A phenylalanine on one helix of the target, a histidine-containing phosphotransfer protein from Triticinae, sits among several aromatic side chains of the starting nanobody. Nearby are a leucine, a tyrosine and a scattering of acidic residues. The structures and binding effects described here are all computed predictions, not measurements.

Target sequence: MLQDEGNPDFVANVVMLFCEEGERIIGELAKELDQPCVDYGKVDTFVDQLWGSSLYVGAQRVKNTCIQFHECCQEKSKVGCLKTLDYLRNDFYDLCSMFIP

Starting nanobody: EVQLVESGGGQVETGGSLRLSCQASGSLSSIFLIAWFRQRPGKEREFVATILISSGLSTYGSSVKGRFTISRDNAKSTVYLQMNSLKPEDTAVYYCYARTPDGKSWGQGTQVTVSS

Here is the predicted structure of the unmutated complex.
Amino acid sequence: MLQDEGNPDFVANVVMLFCEEGERIIGELAKELDQPCVDYGKVDTFVDQLWGSSLYVGAQRVKNTCIQFHECCQEKSKVGCLKTLDYLRNDFYDLCSMFIP
Amino acid sequence: EVQLVESGGGQVETGGSLRLSCQASGSLSSIFLIAWFRQRPGKEREFVATILISSGLSTYGSSVKGRFTISRDNAKSTVYLQMNSLKPEDTAVYYCYARTPDGKSWGQGTQVTVSS
């Protein structure tokens, strides 16, 4: 998606902002899922924020994992959310290591 | 479809300042990011600065970092580029760019000329 601009400097800078924002959001997700009583509405709100961010960088793997995460939130499955958070971390840091050495 | 209108271009002496404005049709909340690009005479269009609308996080091209500042005013649906310590090399047509869920939009451009 960003590659359509034909400007590698723009792409690198936007990915850097995505990585900064996404790292914060993933931290908030981990914090909420560590609570004795999970607030799935709040978890879903953070997932929606990361999903939106993934659209502007064209991060398909992150986008798809956010969709799975949302489904787990609807089911109120703590186990599902924790598993999907692990997938999300892998997708996210794979992307960020690819663009920001 | 979002429409972008740039303003604030003009002629200024080396060391001077200008503030460019990019006014978007509708609310900024429907936009993922706004960026400024510029095209210098005989050169390809290059990245200048961008701001994520949701968070306000911004970043800059290396040639302008420390001299230019991008900011937003949600109430006016406007993004600004404050350009300080201008150099002749900053002479260019400056374009506003927006990325939305529906795609991308470009403004028409505004000329900035920095004289020696």
């Amino acid at each position: 998606m960003l590659q359509d601009e034909g400007n590698p400097d723009f792409v690198a800078n936007v990915v850097m902002l995505f990585c900064e924002e996404g790292e914060r959001i993933i931290g908030e997700l981990a914090k909420e899922l560590d609570q004795p009583c999970v607030d799935y509405g709040k978890v879903d709100t953070f997932v929606d924020q990361l999903w939106g961010s993934s659209l502007y960088v064209g991060a398909q793997r992150v986008k798809n994992t956010c969709i799975q995460f949302h489904e787990c939130c609807q089911e109120k499955s703590k186990v599902g959310c924790l598993k999907t958070l692990d997938y999300l971390r892998n997708d996210f840091y794979d992307l960020c290591s690819m663009f920001i050495p | 479809e979002v429409q972008l209108v740039e303003s604030g271009g003009g002629q200024v002496e080396t060391g001077g300042s200008l503030r460019l404005s990019c006014q978007a049709s509708g609310s900024l909340s429907s936009i993922f990011l706004i960026a400024w690009f510029r095209q210098r005479p005989g050169k390809e269009r290059e990245f200048v600065a961008t701001i994520l609308i949701s968070s306000g996080l911004s970043t800059y091209g290396s040639s302008v970092k420390g001299r230019f500042t991008i900011s937003r005013d949600n109430a006016k649906s406007t993004v600004y580029l404050q350009m300080n310590s201008l150099k002749p090399e900053d002479t260019a047509v400056y374009y506003c760019y927006a990325r939305t869920p529906d795609g991308k939009s470009w403004g028409q451009g505004t000329q900035v000329t920095v004289s020696s």

Numbering is sequential along each chain, not an antibody scheme. Residues belong to the nanobody unless marked as the target's, and each trial is compared with the parent, the best design so far.

Trial 1 makes L52F in CDR2, where leucine touches target L17 and Y56. Predicted binding is essentially unchanged, and the parent stays. The ring keeps target L17 and reaches target V14, F18 and E21 but leaves target Y56, perhaps an even trade.

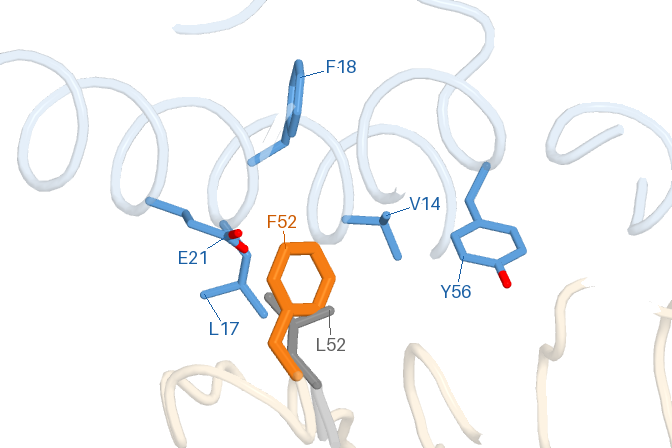
L52F beside target V14, L17, F18, E21 and Y56, with the old side chain gray, the new one orange and target residues blue. Throughout, dashed lines are the polar contacts of just the one model drawn; only those that persist from model to model count as bonds in the text.

Trial 2 combines F32Y, L52Y and S54G. In CDR1, F32 rests on target L55 and Y56, while L52 meets target L17 and Y56 and S54 hydrogen-bonds to target E21. Predicted affinity falls sharply. No reliable pose emerges, so the cost of burying new hydroxyls or removing the serine's is only a guess.

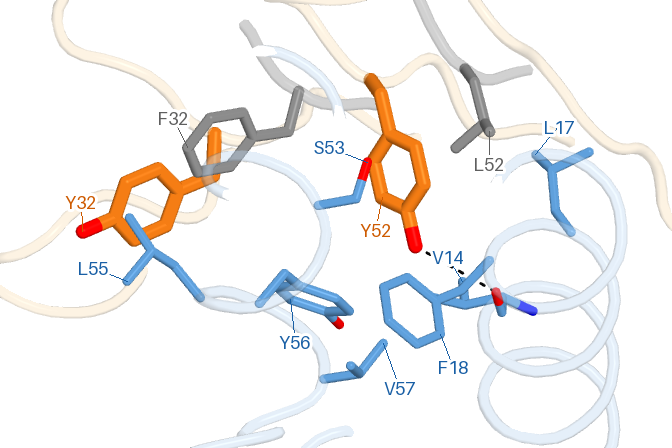
L52Y and F32Y with target V14, L17, F18, L55 and Y56.

Trial 3 pairs L33V in CDR1 with R99D and T100G in CDR3. L33 touches target F10, V14 and Y56, R99 forms a salt bridge with target E5 and leans on target Y56, and T100 has no consistent contact. Predicted binding is improved, making this the parent. V33 retains target F10 and Y56, D99 hydrogen-bonds to that tyrosine despite the like charge of target E5 nearby, and A35 and T50 now reach target F10. Smaller side chains may let the surfaces settle closer, though no single substitution can be credited.

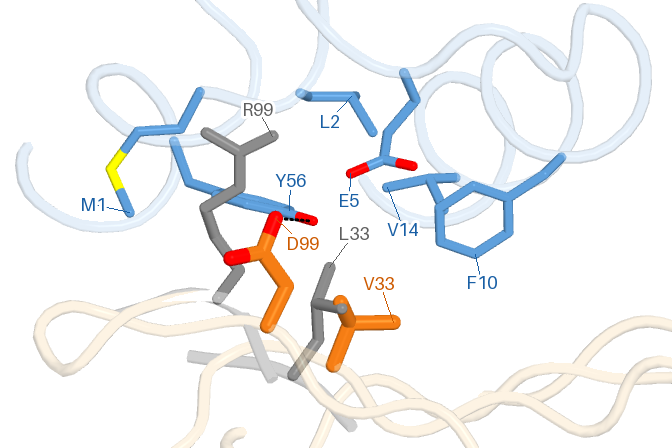
L33V and R99D near target E5, F10, V14 and Y56.

Trial 4 tries P101L at a CDR3 position with no regular target partner. The modelled interaction is about as strong as before, so proline stays. Leucine finds no partner either, and K104 loses its salt bridge to target E5, apparently at little cost.

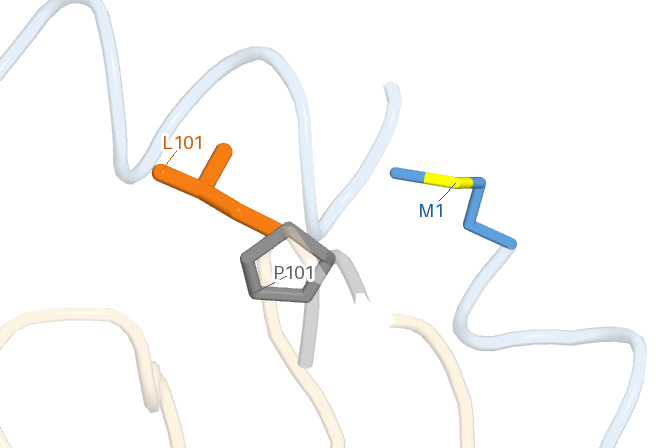
P101L with target M1.

Trial 5 introduces L57V and Y97V. L57, in CDR2, lies against target E20 and E21, while Y97, in CDR3, contacts target E5 and F10 and hydrogen-bonds to the glutamate. Predicted binding is greatly reduced. The nanobody cannot be placed with confidence, so contacts cannot apportion the loss.

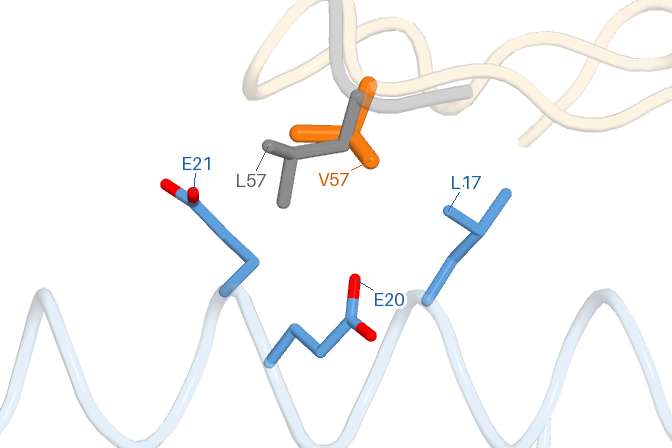
L57V beside target L17, E20 and E21.

Trial 6 takes L57V alone, shortening the side chain that covers target E20 and E21. Predicted affinity falls. Valine touches target L17 and E21 instead, suggesting that leucine's reach matters. The drop is smaller than in trial 5, which implies that Y97V added to that loss.

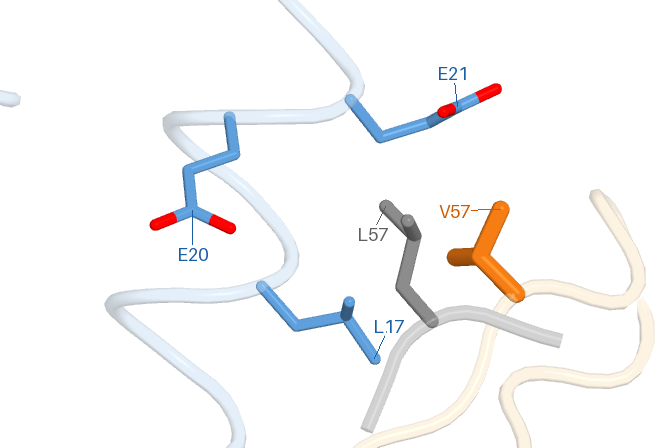
L57V among target L17, E20 and E21.

Trial 7 makes D99N, neutralizing the aspartate that hydrogen-bonds to target Y56 close to target E5. Predicted binding holds level, and the parent stands. Asparagine only grazes target M1 and L2. F32 gains target V14 and V57, and P101 picks up target Y56 as V33 leaves it. Relief of repulsion may offset the lost bond.

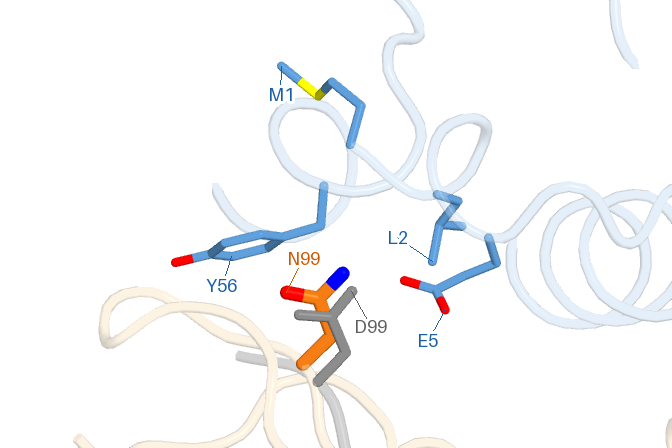
D99N with target M1, L2, E5 and Y56.

Trial 8 tests Y97N, replacing the tyrosine that spans target E5 and F10. The modelled interaction gets weaker. Asparagine holds no lasting contact, probably because it is too short to stand in for either the ring or its hydroxyl.

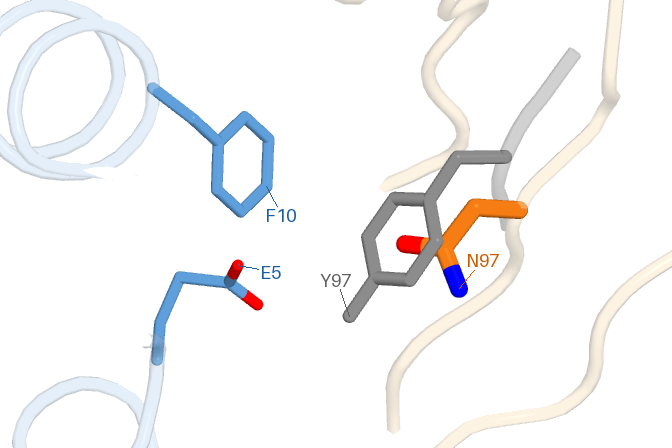
Y97N near target E5 and F10.

Trial 9 brings together F32L, A35Y and T59F. F32 touches target Y56, A35 touches target F10, and T59 in CDR2 meets target N13 and L17, hydrogen-bonding to the asparagine. The set is expected to reduce affinity severely. There is no dependable pose to explain this, although large rings at two small contact positions could crowd the interface.

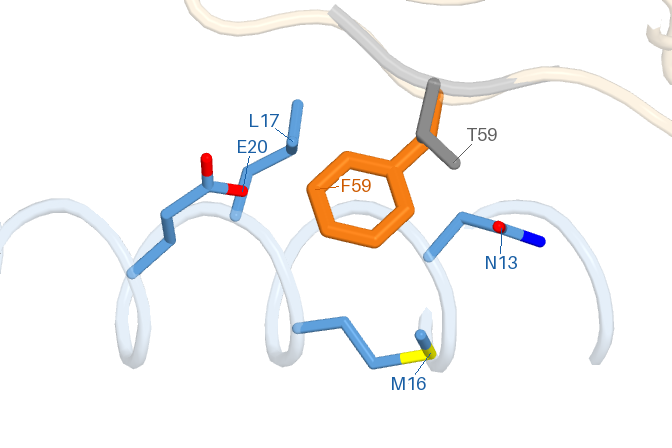
T59F, laid onto the parent's pose, with target N13, M16, L17 and E20.

Trial 10 makes S58W in CDR2, where serine only brushes target L17. Predicted affinity rises, and W58 is carried forward. Tryptophan also just brushes that leucine. S55 gains contact with target E21, while T59 loses its hydrogen bond to target N13 and Y97 its packing against target E5. These contacts do not explain the gain, which may come indirectly through loop shape.

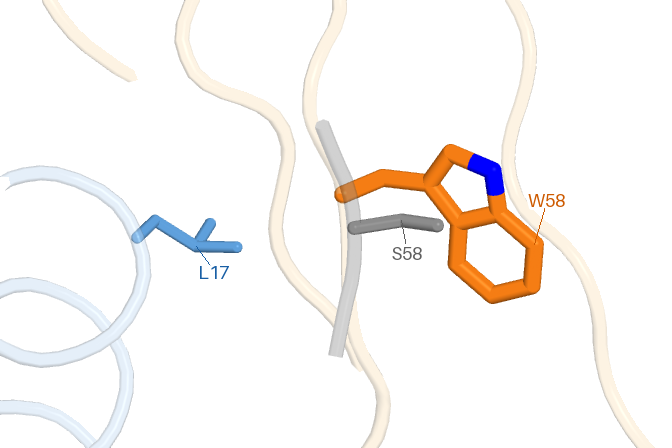
S58W beside target L17.

Trial 11 combines S54T, Y97N and D99N. The old residues hydrogen-bond to target E21, E5 and Y56 respectively, and Y97 also lies on target F10. The modelled interaction gets much weaker, leaving no trustworthy pose. Y97N is a likely contributor given trial 8, but the other substitutions may compound it.

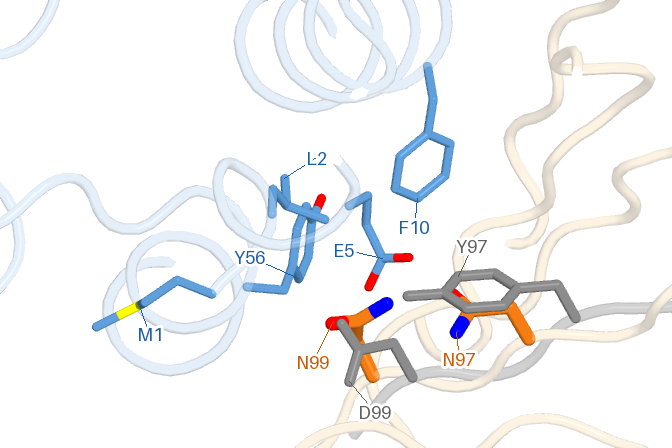
D99N and Y97N with target M1, L2, E5, F10 and Y56.

Trial 12 repeats P101L on the W58 parent, whose proline still lacks a stable contact. Predicted binding is effectively unchanged, and the substitution is not kept. Leucine again fails to engage the target, which probably explains the flat result.

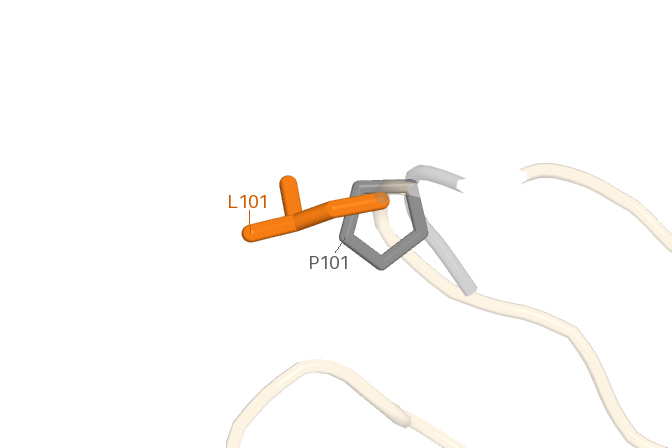
P101L, with no target residue close enough to draw.

Trial 13 alters CDR2 with L52I, S54M and L57S. L52 touches target L17, S54 hydrogen-bonds to target E21, and L57 covers target E20 and E21. Predicted affinity falls steeply. The pose is too uncertain to read, though a penalty for shortening L57 would agree with trial 6.

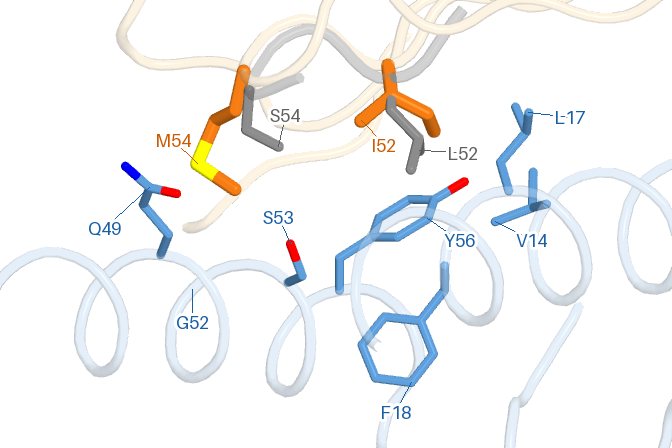
L52I and S54M near target V14, L17, F18, Q49 and Y56.

Trial 14 makes I34M, D99K and K104V. I34 in CDR1 has no regular contact, D99 hydrogen-bonds to target Y56, and K104 in CDR3 bonds to the backbone of target M1. Predicted binding is reduced. K99 touches target L2 and forms a salt bridge with target D4, V104 skims target D4 and E5, and M34 stays unengaged. L52 gains target E21, but V33 leaves target F10. The new charge pair apparently cannot repay what is lost.

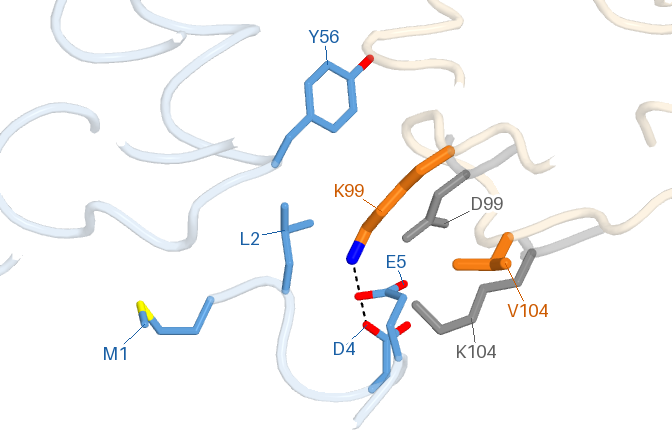
D99K and K104V with target M1, L2, D4, E5 and Y56.

Trial 15 joins S54A to P101L, replacing the serine bonded to target E21 and the unengaged proline. Predicted affinity hardly moves, so the parent remains. Alanine makes only glancing contact with target Q49, and leucine has no steady partner. The serine's hydrogen bond therefore seems dispensable.

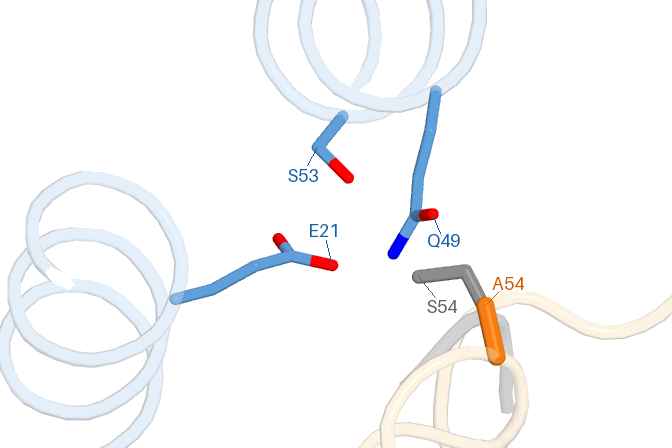
S54A near target E21, Q49 and S53.

Trial 16 tries D99M, removing the carboxylate that bonds to target Y56. Predicted binding is about the same, and aspartate stays. Methionine lies against target M1, L2 and Y56, while V33 gains target V14 and L52 gains target Y56. Nonpolar packing plausibly compensates for the hydrogen bond.

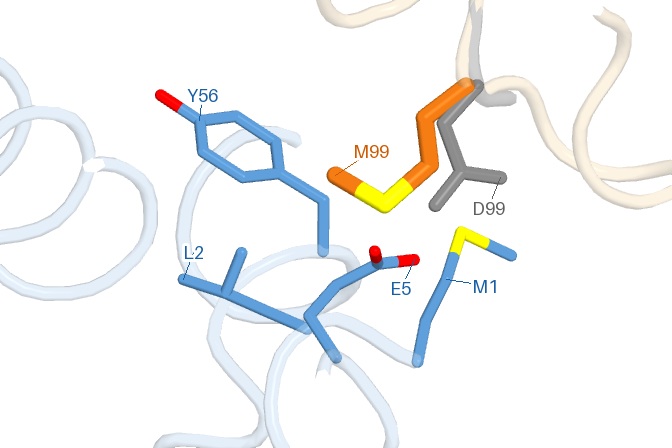
D99M with target M1, L2, E5 and Y56.

Trial 17 couples P101L with G103D, at CDR3 positions that both lack a persistent contact. The pair is expected to enhance affinity, and the variant becomes the parent. L101 now sits on target L55 and Y56 and makes a backbone-to-backbone hydrogen bond with target M1. F32, V33 and L52 gain target S53, V14 and E21 respectively, while T50 leaves target F10 and S55 leaves target E21. D103 has no steady contact, but because P101L alone was neutral, it may shape the loop so that leucine can reach. G103D is not tested separately.

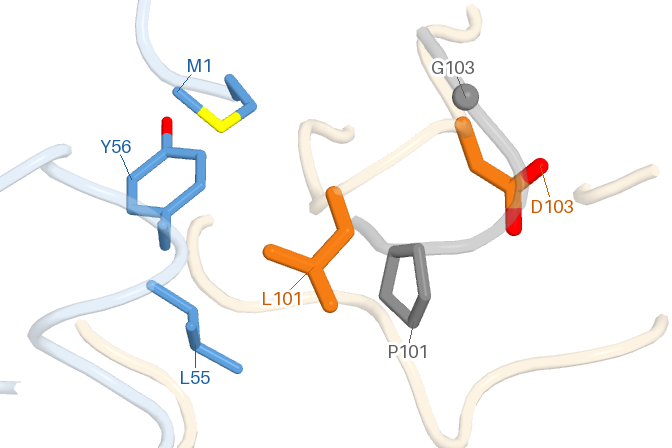
P101L and G103D beside target M1, L55 and Y56.

Trial 18 makes V33A and L57K. V33 touches target F10, V14 and Y56, and L57 lies along target E20 and E21. The modelled interaction gets weaker. Alanine loses target V14, and lysine rests against both glutamates without forming a salt bridge. T50 and D99 gain target F10 and S55 gains target E21, but that glutamate loses its packing with L52 and its bond to S54. Poorer hydrophobic packing at either substituted position could be responsible.

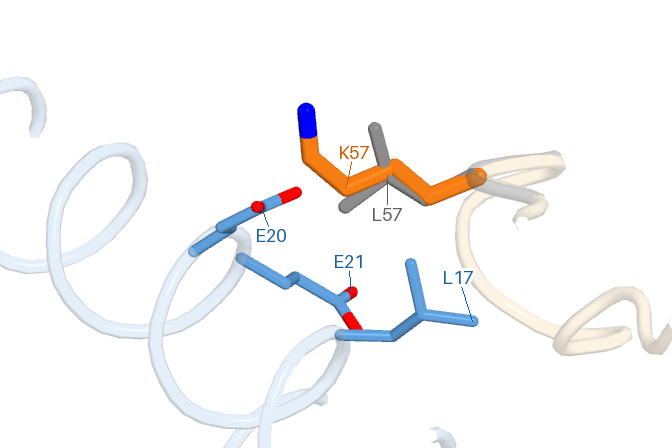
L57K with target L17, E20 and E21.

The best design overall comes from trial 17 and carries L33V, S58W, R99D, T100G, P101L and G103D. Its predicted binding is greatly improved over the start, and its interface is modelled with confidence.

Final nanobody: EVQLVESGGGQVETGGSLRLSCQASGSLSSIFVIAWFRQRPGKEREFVATILISSGLWTYGSSVKGRFTISRDNAKSTVYLQMNSLKPEDTAVYYCYADGLDDKSWGQGTQVTVSS

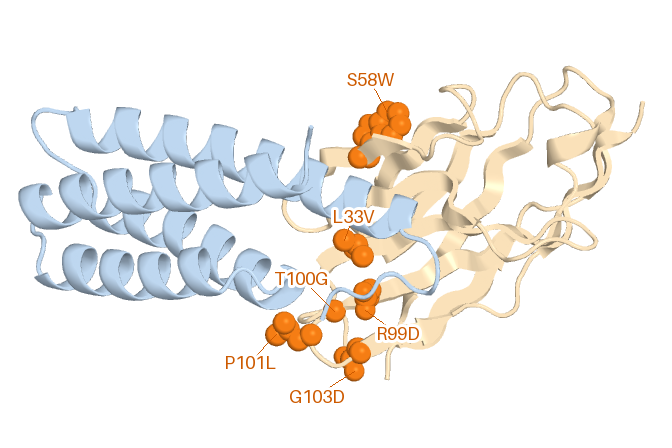
The whole final complex, with the target pale blue, the nanobody pale orange and side chains that differ from the start as orange spheres.

Against this target, the predictions favor a close-fitting, largely nonpolar surround for target F10: aromatic Y97 and framework F37 and F47, with compact V33 and A35. Target L55 and Y56 form a second patch, where L101 covers both and F32, V33 and D99 meet the tyrosine. L101 helps only in the design that also has D103, so the two are best kept together. CDR3 also holds target M1 through hydrogen bonds from G100, L101 and K104.

Along the target helix from N13 to E21, the models favor packing by L52, L57 and T59, with leucine preferred to valine at 57. Tryptophan is favored at 58 despite little direct contact. There is latitude at 52 for phenylalanine, at 54 for alanine, and at 99 for asparagine or methionine.

The predictions argue most clearly against shortening Y97 or L57. With less certainty, because those substitutions came in groups, they also discourage bulky rings at 35 and 59, and lysines at 57 or 99 even though acidic target residues lie close by.